# Exploring a minibinder for a Chitinophaga STAS domain-containing protein

Target, a STAS domain-containing protein from Chitinophaga: MKFKIDTKEKIVVFSPEVDSLDANMSDTLFSTITSLSELNGRNLILDLSFVKNFDDKGLEDILAVYQHMYDTNHSCAITGVNTTLTVTLKEAGGEMLNLAPTMAEAIDLVMMEELERELLDGLE

Starting binder: SMTIKELLRYYKDNKDTMSDGEIAALARELEAKLFDLILEIYRAAGPDYLPPDEDEDAFTEAGLRRRVRRRARALAARLLRRLQ

All structures and binding effects here are computed predictions, not measurements.

## A27S+F59G+A77E

True or false: A27S+F59G+A77E weakens binding? False, predicted binding strengthens, and this variant becomes the best design so far. None of these positions steadily touches the target before or after. Binder P51 newly meets target A104, but the contacts single out no replacement as the cause.

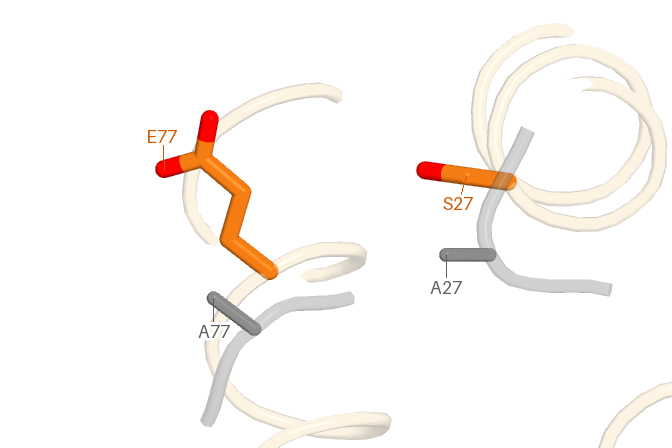
A27S and A77E, with old side chains gray and new ones orange; target residues, otherwise blue, are too distant to appear. In every panel, a dashed line is a polar contact in that particular model; some don't hold up in repeat predictions, and the text doesn't count them.

## L79G

Does L79G weaken binding? Yes, predicted binding is far weaker. In the binder's third helix, L79 rests against target E116, L119 and L120, whereas glycine only grazes L120. Removing the side chain probably leaves a hydrophobic gap and may loosen the helix.

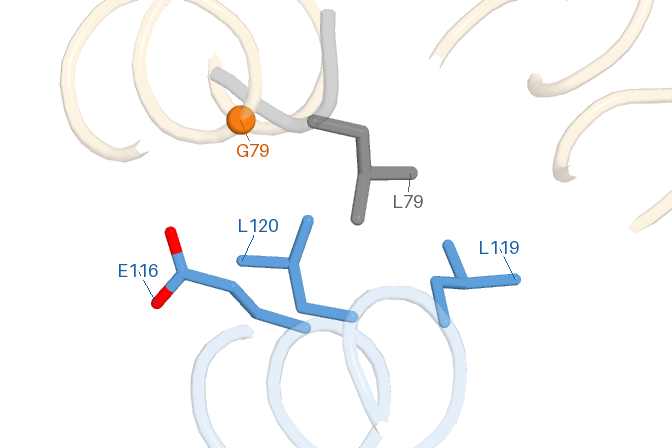
L79G beside target E116, L119 and L120.

## P51V

What is P51V likely to do to binding? It is predicted to enhance it, and the replacement is carried forward. In the binder's loop, proline reaches only target A104, while valine also reaches M103 and I107, apparently covering this nonpolar patch better. Binder D53 and R67 gain contact with target A104 too, and binder Y42 with target M111.

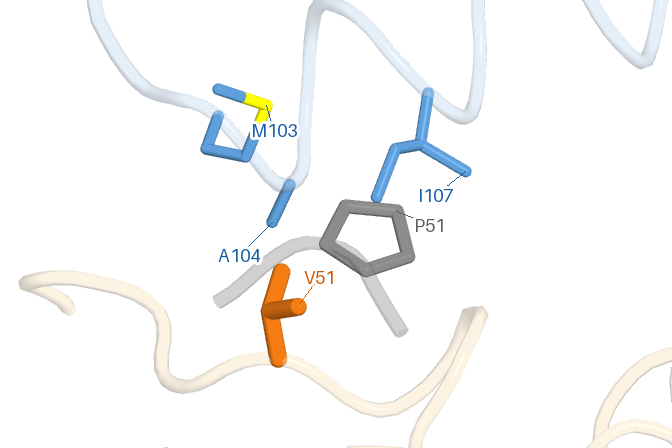
P51V with target M103, A104 and I107, the old binder overlaid on the new pose.

## I4W+I41Y+R71V

True or false: I4W+I41Y+R71V makes a weaker binder? False, predicted binding hardly shifts, and the variant is not kept. Binder W4 still meets target L119, position 41 trades target L115 for M111, and V71 stays against target D108 and M112 without arginine's salt bridges. A flat result can conceal opposing effects.

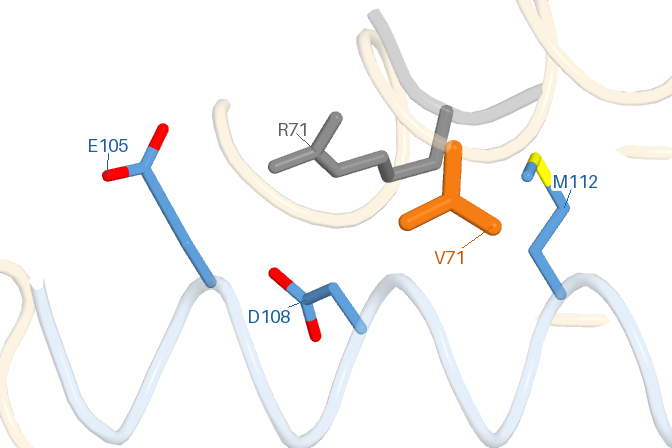
R71V near target E105, D108 and M112.

## R67A

Does R67A make a weaker binder? Yes, modelled binding weakens. From the binder's third helix, R67 forms a salt bridge with target D108 and a hydrogen bond to the backbone of A104. Alanine can do neither, and binder Y42 also loses target D108 and M111, suggesting that the arginine steadies a wider network.

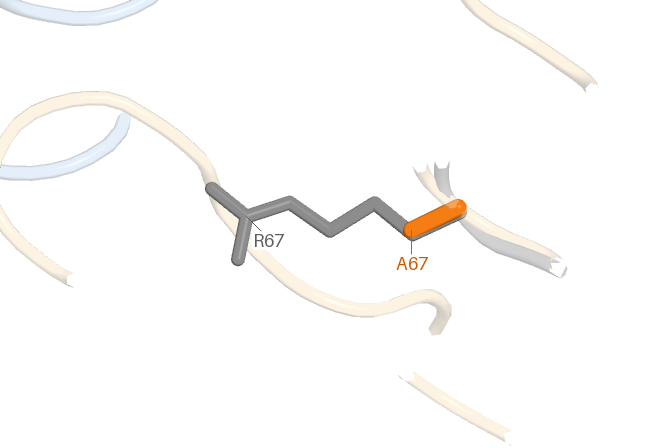
R67A, the old binder overlaid on the new pose, with no target residue near enough to draw.

## L8D+R9F+L79F

What is L8D+R9F+L79F likely to do? Predicted binding falls sharply, and the binder cannot be placed reliably. Previously, binder L8 and L79 shared target L119, while binder R9 bonded to the backbone of target G122. Putting aspartate among leucines is plausibly costly, but the three effects cannot be separated.

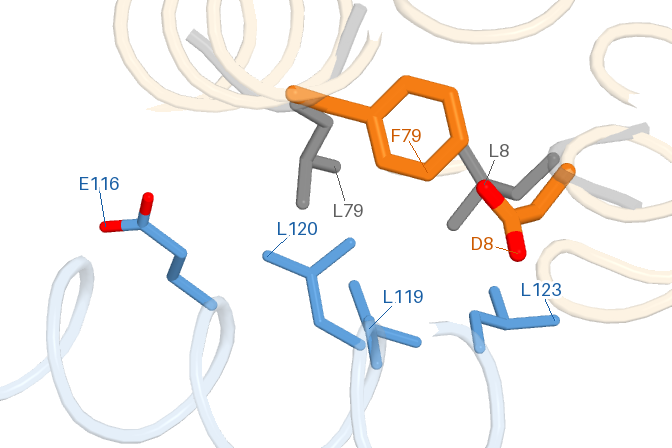
L79F and L8D overlaid on the earlier pose, with target E116, L119, L120 and L123.

## Y49F

True or false: Y49F weakens binding? True, predicted binding is weaker. Phenylalanine in the binder's loop retains target I107 and M111 but loses K8 and I11. Only a hydroxyl has gone, so that group probably helps position the ring between these two parts of the target.

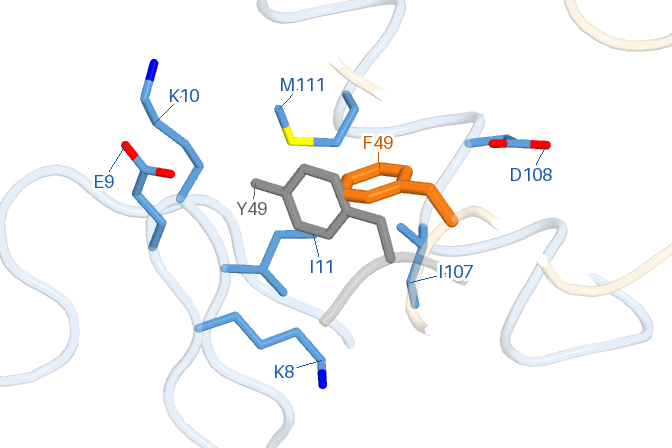
Y49F among target residues including K8, I11, I107 and M111.

## K5Y

Does K5Y weaken binding? No, computed binding is about the same, and lysine stays. In the binder's first helix, tyrosine lies against target L119 and G122 but gives up hydrogen bonds to the backbone of E118 and D121. New contacts, such as binder L37 with target L115, may offset the losses.

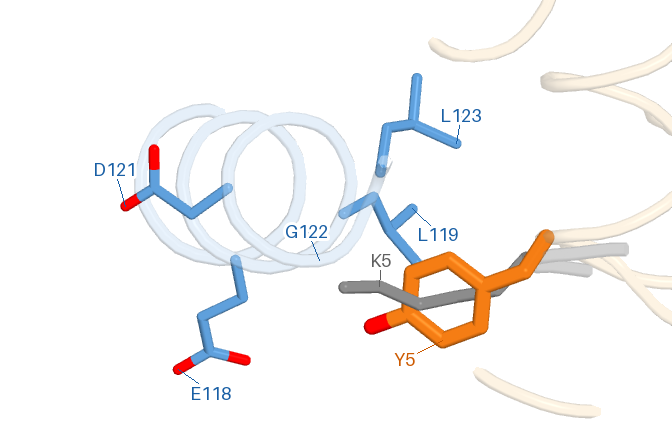
K5Y beside target E118, L119, D121, G122 and L123.

## I4V

What is I4V likely to do to binding? It is predicted to diminish it greatly. Both side chains touch target L119 from the binder's first helix, so the local contacts do not explain the drop. Binder K5, Y42 and D48 all lose interactions, hinting that the shorter side chain changes how the binder sits.

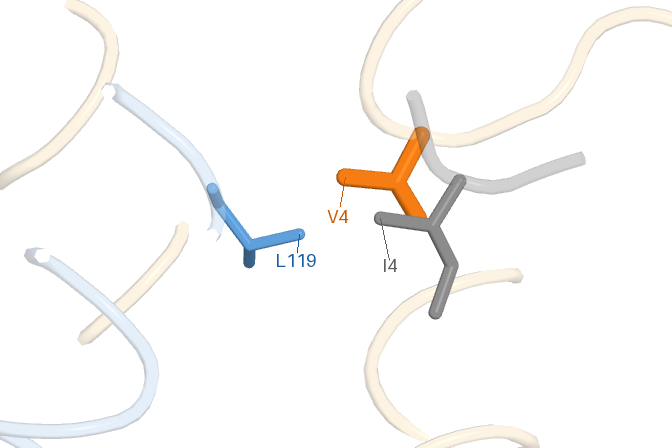
I4V next to target L119.

## D48Q+R78H+R82Y

True or false: D48Q+R78H+R82Y weakens binding? True, and by a large predicted margin. Binder loop position 48 lets go of target K8. On the binder's third helix, hydrogen bonds take the place of salt bridges to target E116 and E124. These acidic residues may prefer positive partners, though the loop change could also be responsible.

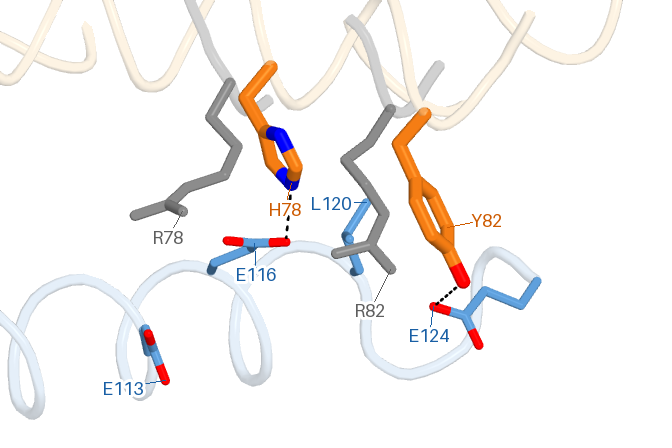
R82Y and R78H with target E113, E116, L120 and E124.

## D53A+R67G+L75Y

Does D53A+R67G+L75Y make a weaker binder? Yes, a far weaker one in the prediction. Binder A53 loses target A104, binder G67 loses target A104 and D108, and binder Y75 exchanges target E116 for M112. Losing the arginine probably contributes, as R67A suggests, but the others' share is unknown.

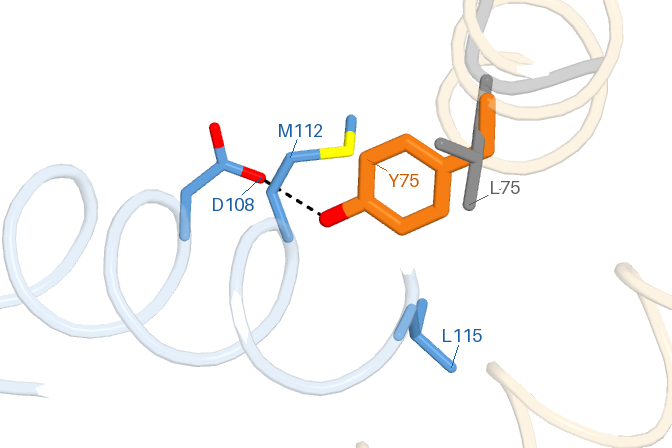
L75Y with target D108, M112 and L115, the old binder overlaid on the new pose.

## D48Y

What should we expect from D48Y? Much weaker predicted binding. Tyrosine touches target K8 and I107, but the binder's backbone hydrogen bond to K8 disappears, and neighbouring binder Y49 loses that lysine too. A small, acidic side chain seems to suit this loop position better than a bulky ring.

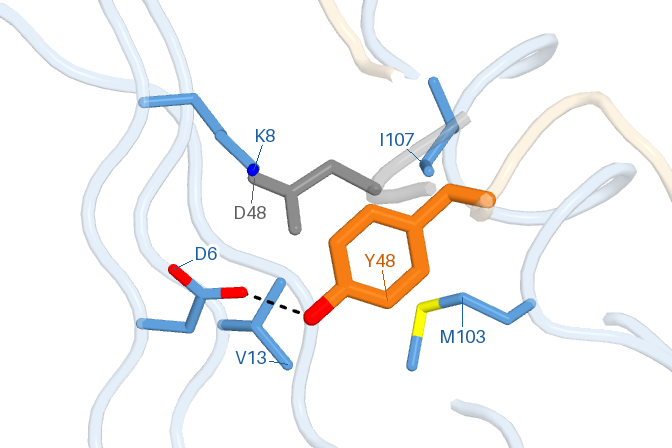
D48Y with nearby target residues including K8 and I107, the old binder overlaid on the new pose.

## R9K+D48A+L79F

True or false: R9K+D48A+L79F weakens binding? True, modelled binding drops steeply. Binder K9 loses the bond to the backbone of target G122, and binder A48 loses target K8, while binder F79 keeps leucine's partners. This fits a need for aspartate at 48 without isolating it.

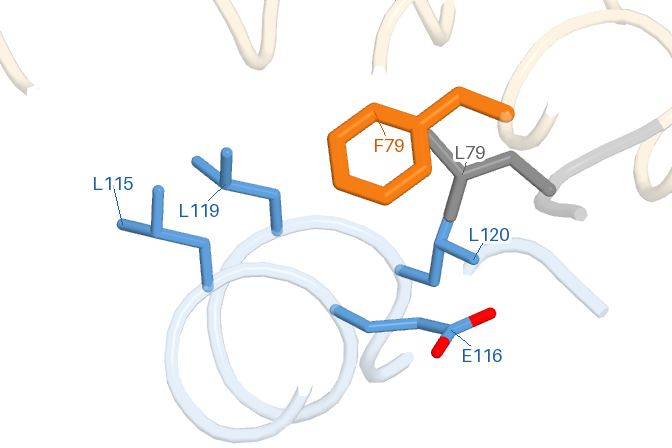
L79F beside target L115, E116, L119 and L120.

## Y42K

Does Y42K weaken binding? Yes, it is predicted to. From the binder's second helix, tyrosine hydrogen-bonds to target D108 and leans on M111. Lysine makes a salt bridge with D108 but leaves M111, so charge pairing apparently cannot make up for the ring.

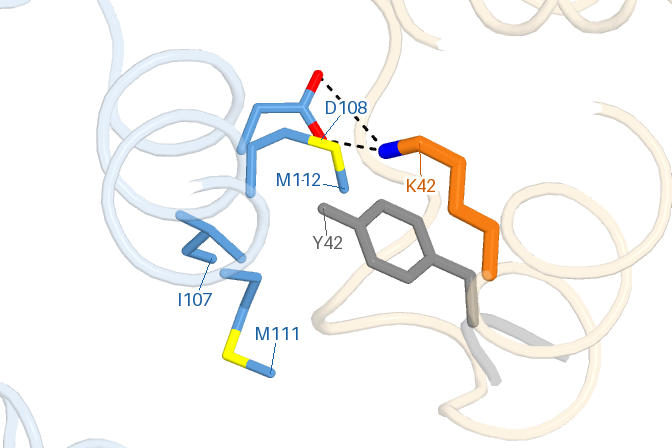
Y42K with target I107, D108, M111 and M112.

## Y42I+D48E+R70H

What is Y42I+D48E+R70H likely to do to binding? Diminish it, the prediction says. Binder I42 loses target D108 and M111, and binder H70 loses a salt bridge to target E105. Binder E48 keeps its charge yet only brushes target K8 and I107. Any of these changes could matter.

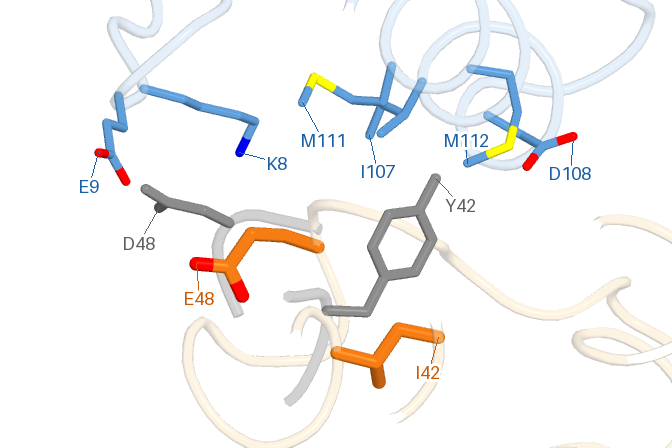
D48E and Y42I with target residues including K8, I107, D108 and M111.

## Y42R+Y49S+L83Y

True or false: Y42R+Y49S+L83Y makes a weaker binder? True, computed binding is far weaker. Binder R42 pairs with target D108 but loses M111, binder S49 has no lasting contact, and binder Y83 still meets target L120. Removing both rings around target M111 is a plausible cause.

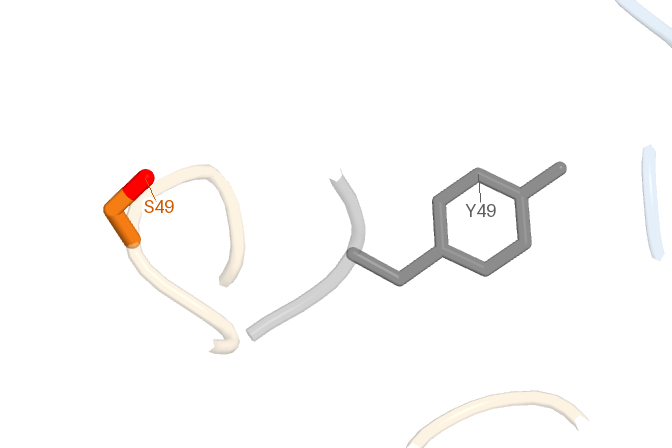
Y49S, the old binder overlaid on the new pose, with no target residue within drawing range.

## I41F+D48K+R71N

Does I41F+D48K+R71N weaken binding? Yes, predicted binding declines. Binder F41 leaves target L115 for K10, I11 and M111, and binder N71 trades salt bridges for a hydrogen bond to target D108. Binder K48 loses target K8, perhaps because like charges repel.

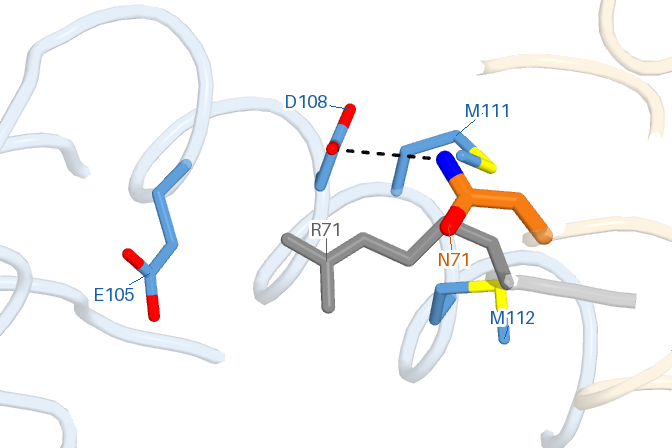
R71N near target E105, D108, M111 and M112.

## R71V

What is R71V alone likely to do? It enhances predicted binding and joins the best design so far. Valine gives up salt bridges to target E105 and D108 but still touches D108 and M112, and binder L75 and R78 now meet that methionine too. Closer nonpolar packing may outweigh the lost charge pairs. In the earlier combination, I4W+I41Y apparently cancelled this benefit.

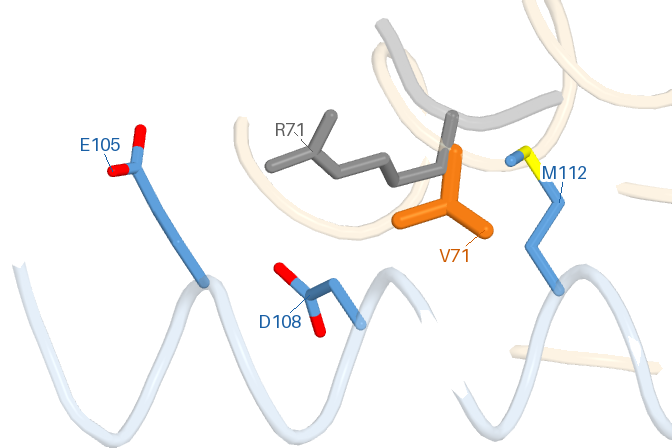
R71V beside target E105, D108 and M112.

## D48Y+Y49A+R78H

True or false: D48Y+Y49A+R78H weakens binding? True, predicted binding is much weaker. Binder Y48 loses its backbone bond to target K8, binder A49 loses all steady contact, and binder H78 loses target M112 and the salt bridge to E116. Changes at 48 and 49 each hurt alone, so both probably contribute.

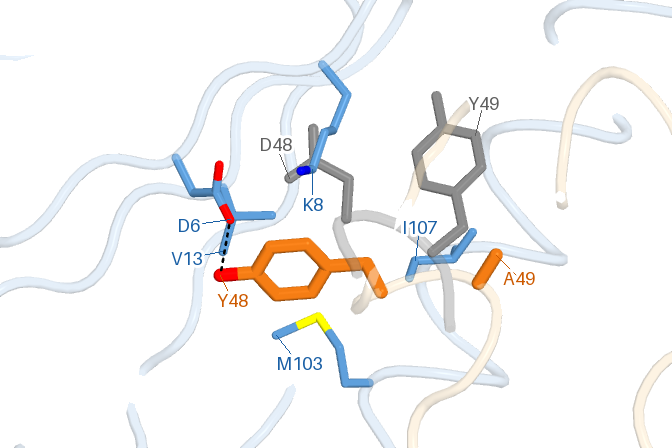
D48Y and Y49A with target residues including K8, V13 and I107, the old binder overlaid on the new pose.

## A27S+P51V+F59G+R71V+A77E in review

The best design overall carries these five replacements and is predicted to bind far better than the starting binder.

Its sequence: SMTIKELLRYYKDNKDTMSDGEIAALSRELEAKLFDLILEIYRAAGPDYLVPDEDEDAGTEAGLRRRVRRVARALAERLLRRLQ

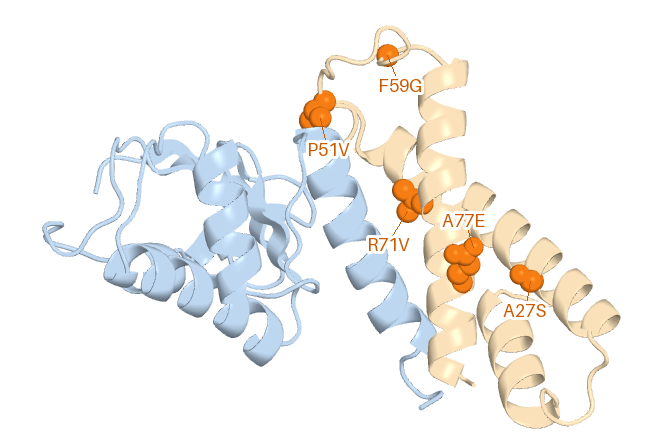
The final complex, target pale blue and binder pale orange, with side chains changed from the start as orange spheres.

The predictions favor nonpolar cover along the target's helix from M103 to L120. Binder I4, L8 and L79 gather around target L119, while valine suits binder position 51, beside target M103, A104 and I107, and position 71, beside target M112.

They also favor precisely placed polar groups: binder D48 and Y49 at target K8, and binder Y42 and R67 at target D108. Binder R78 and R82 appear to suit target E116 and E124, though they were changed only in combinations.

In the binder, the predictions argue against shrinking I4 or L79, removing R67, and replacing Y42, D48 or Y49. Avoid choosing a side chain for its salt bridge alone: predicted binding falls when lysine adds one at 42 and rises when valine displaces arginine at 71.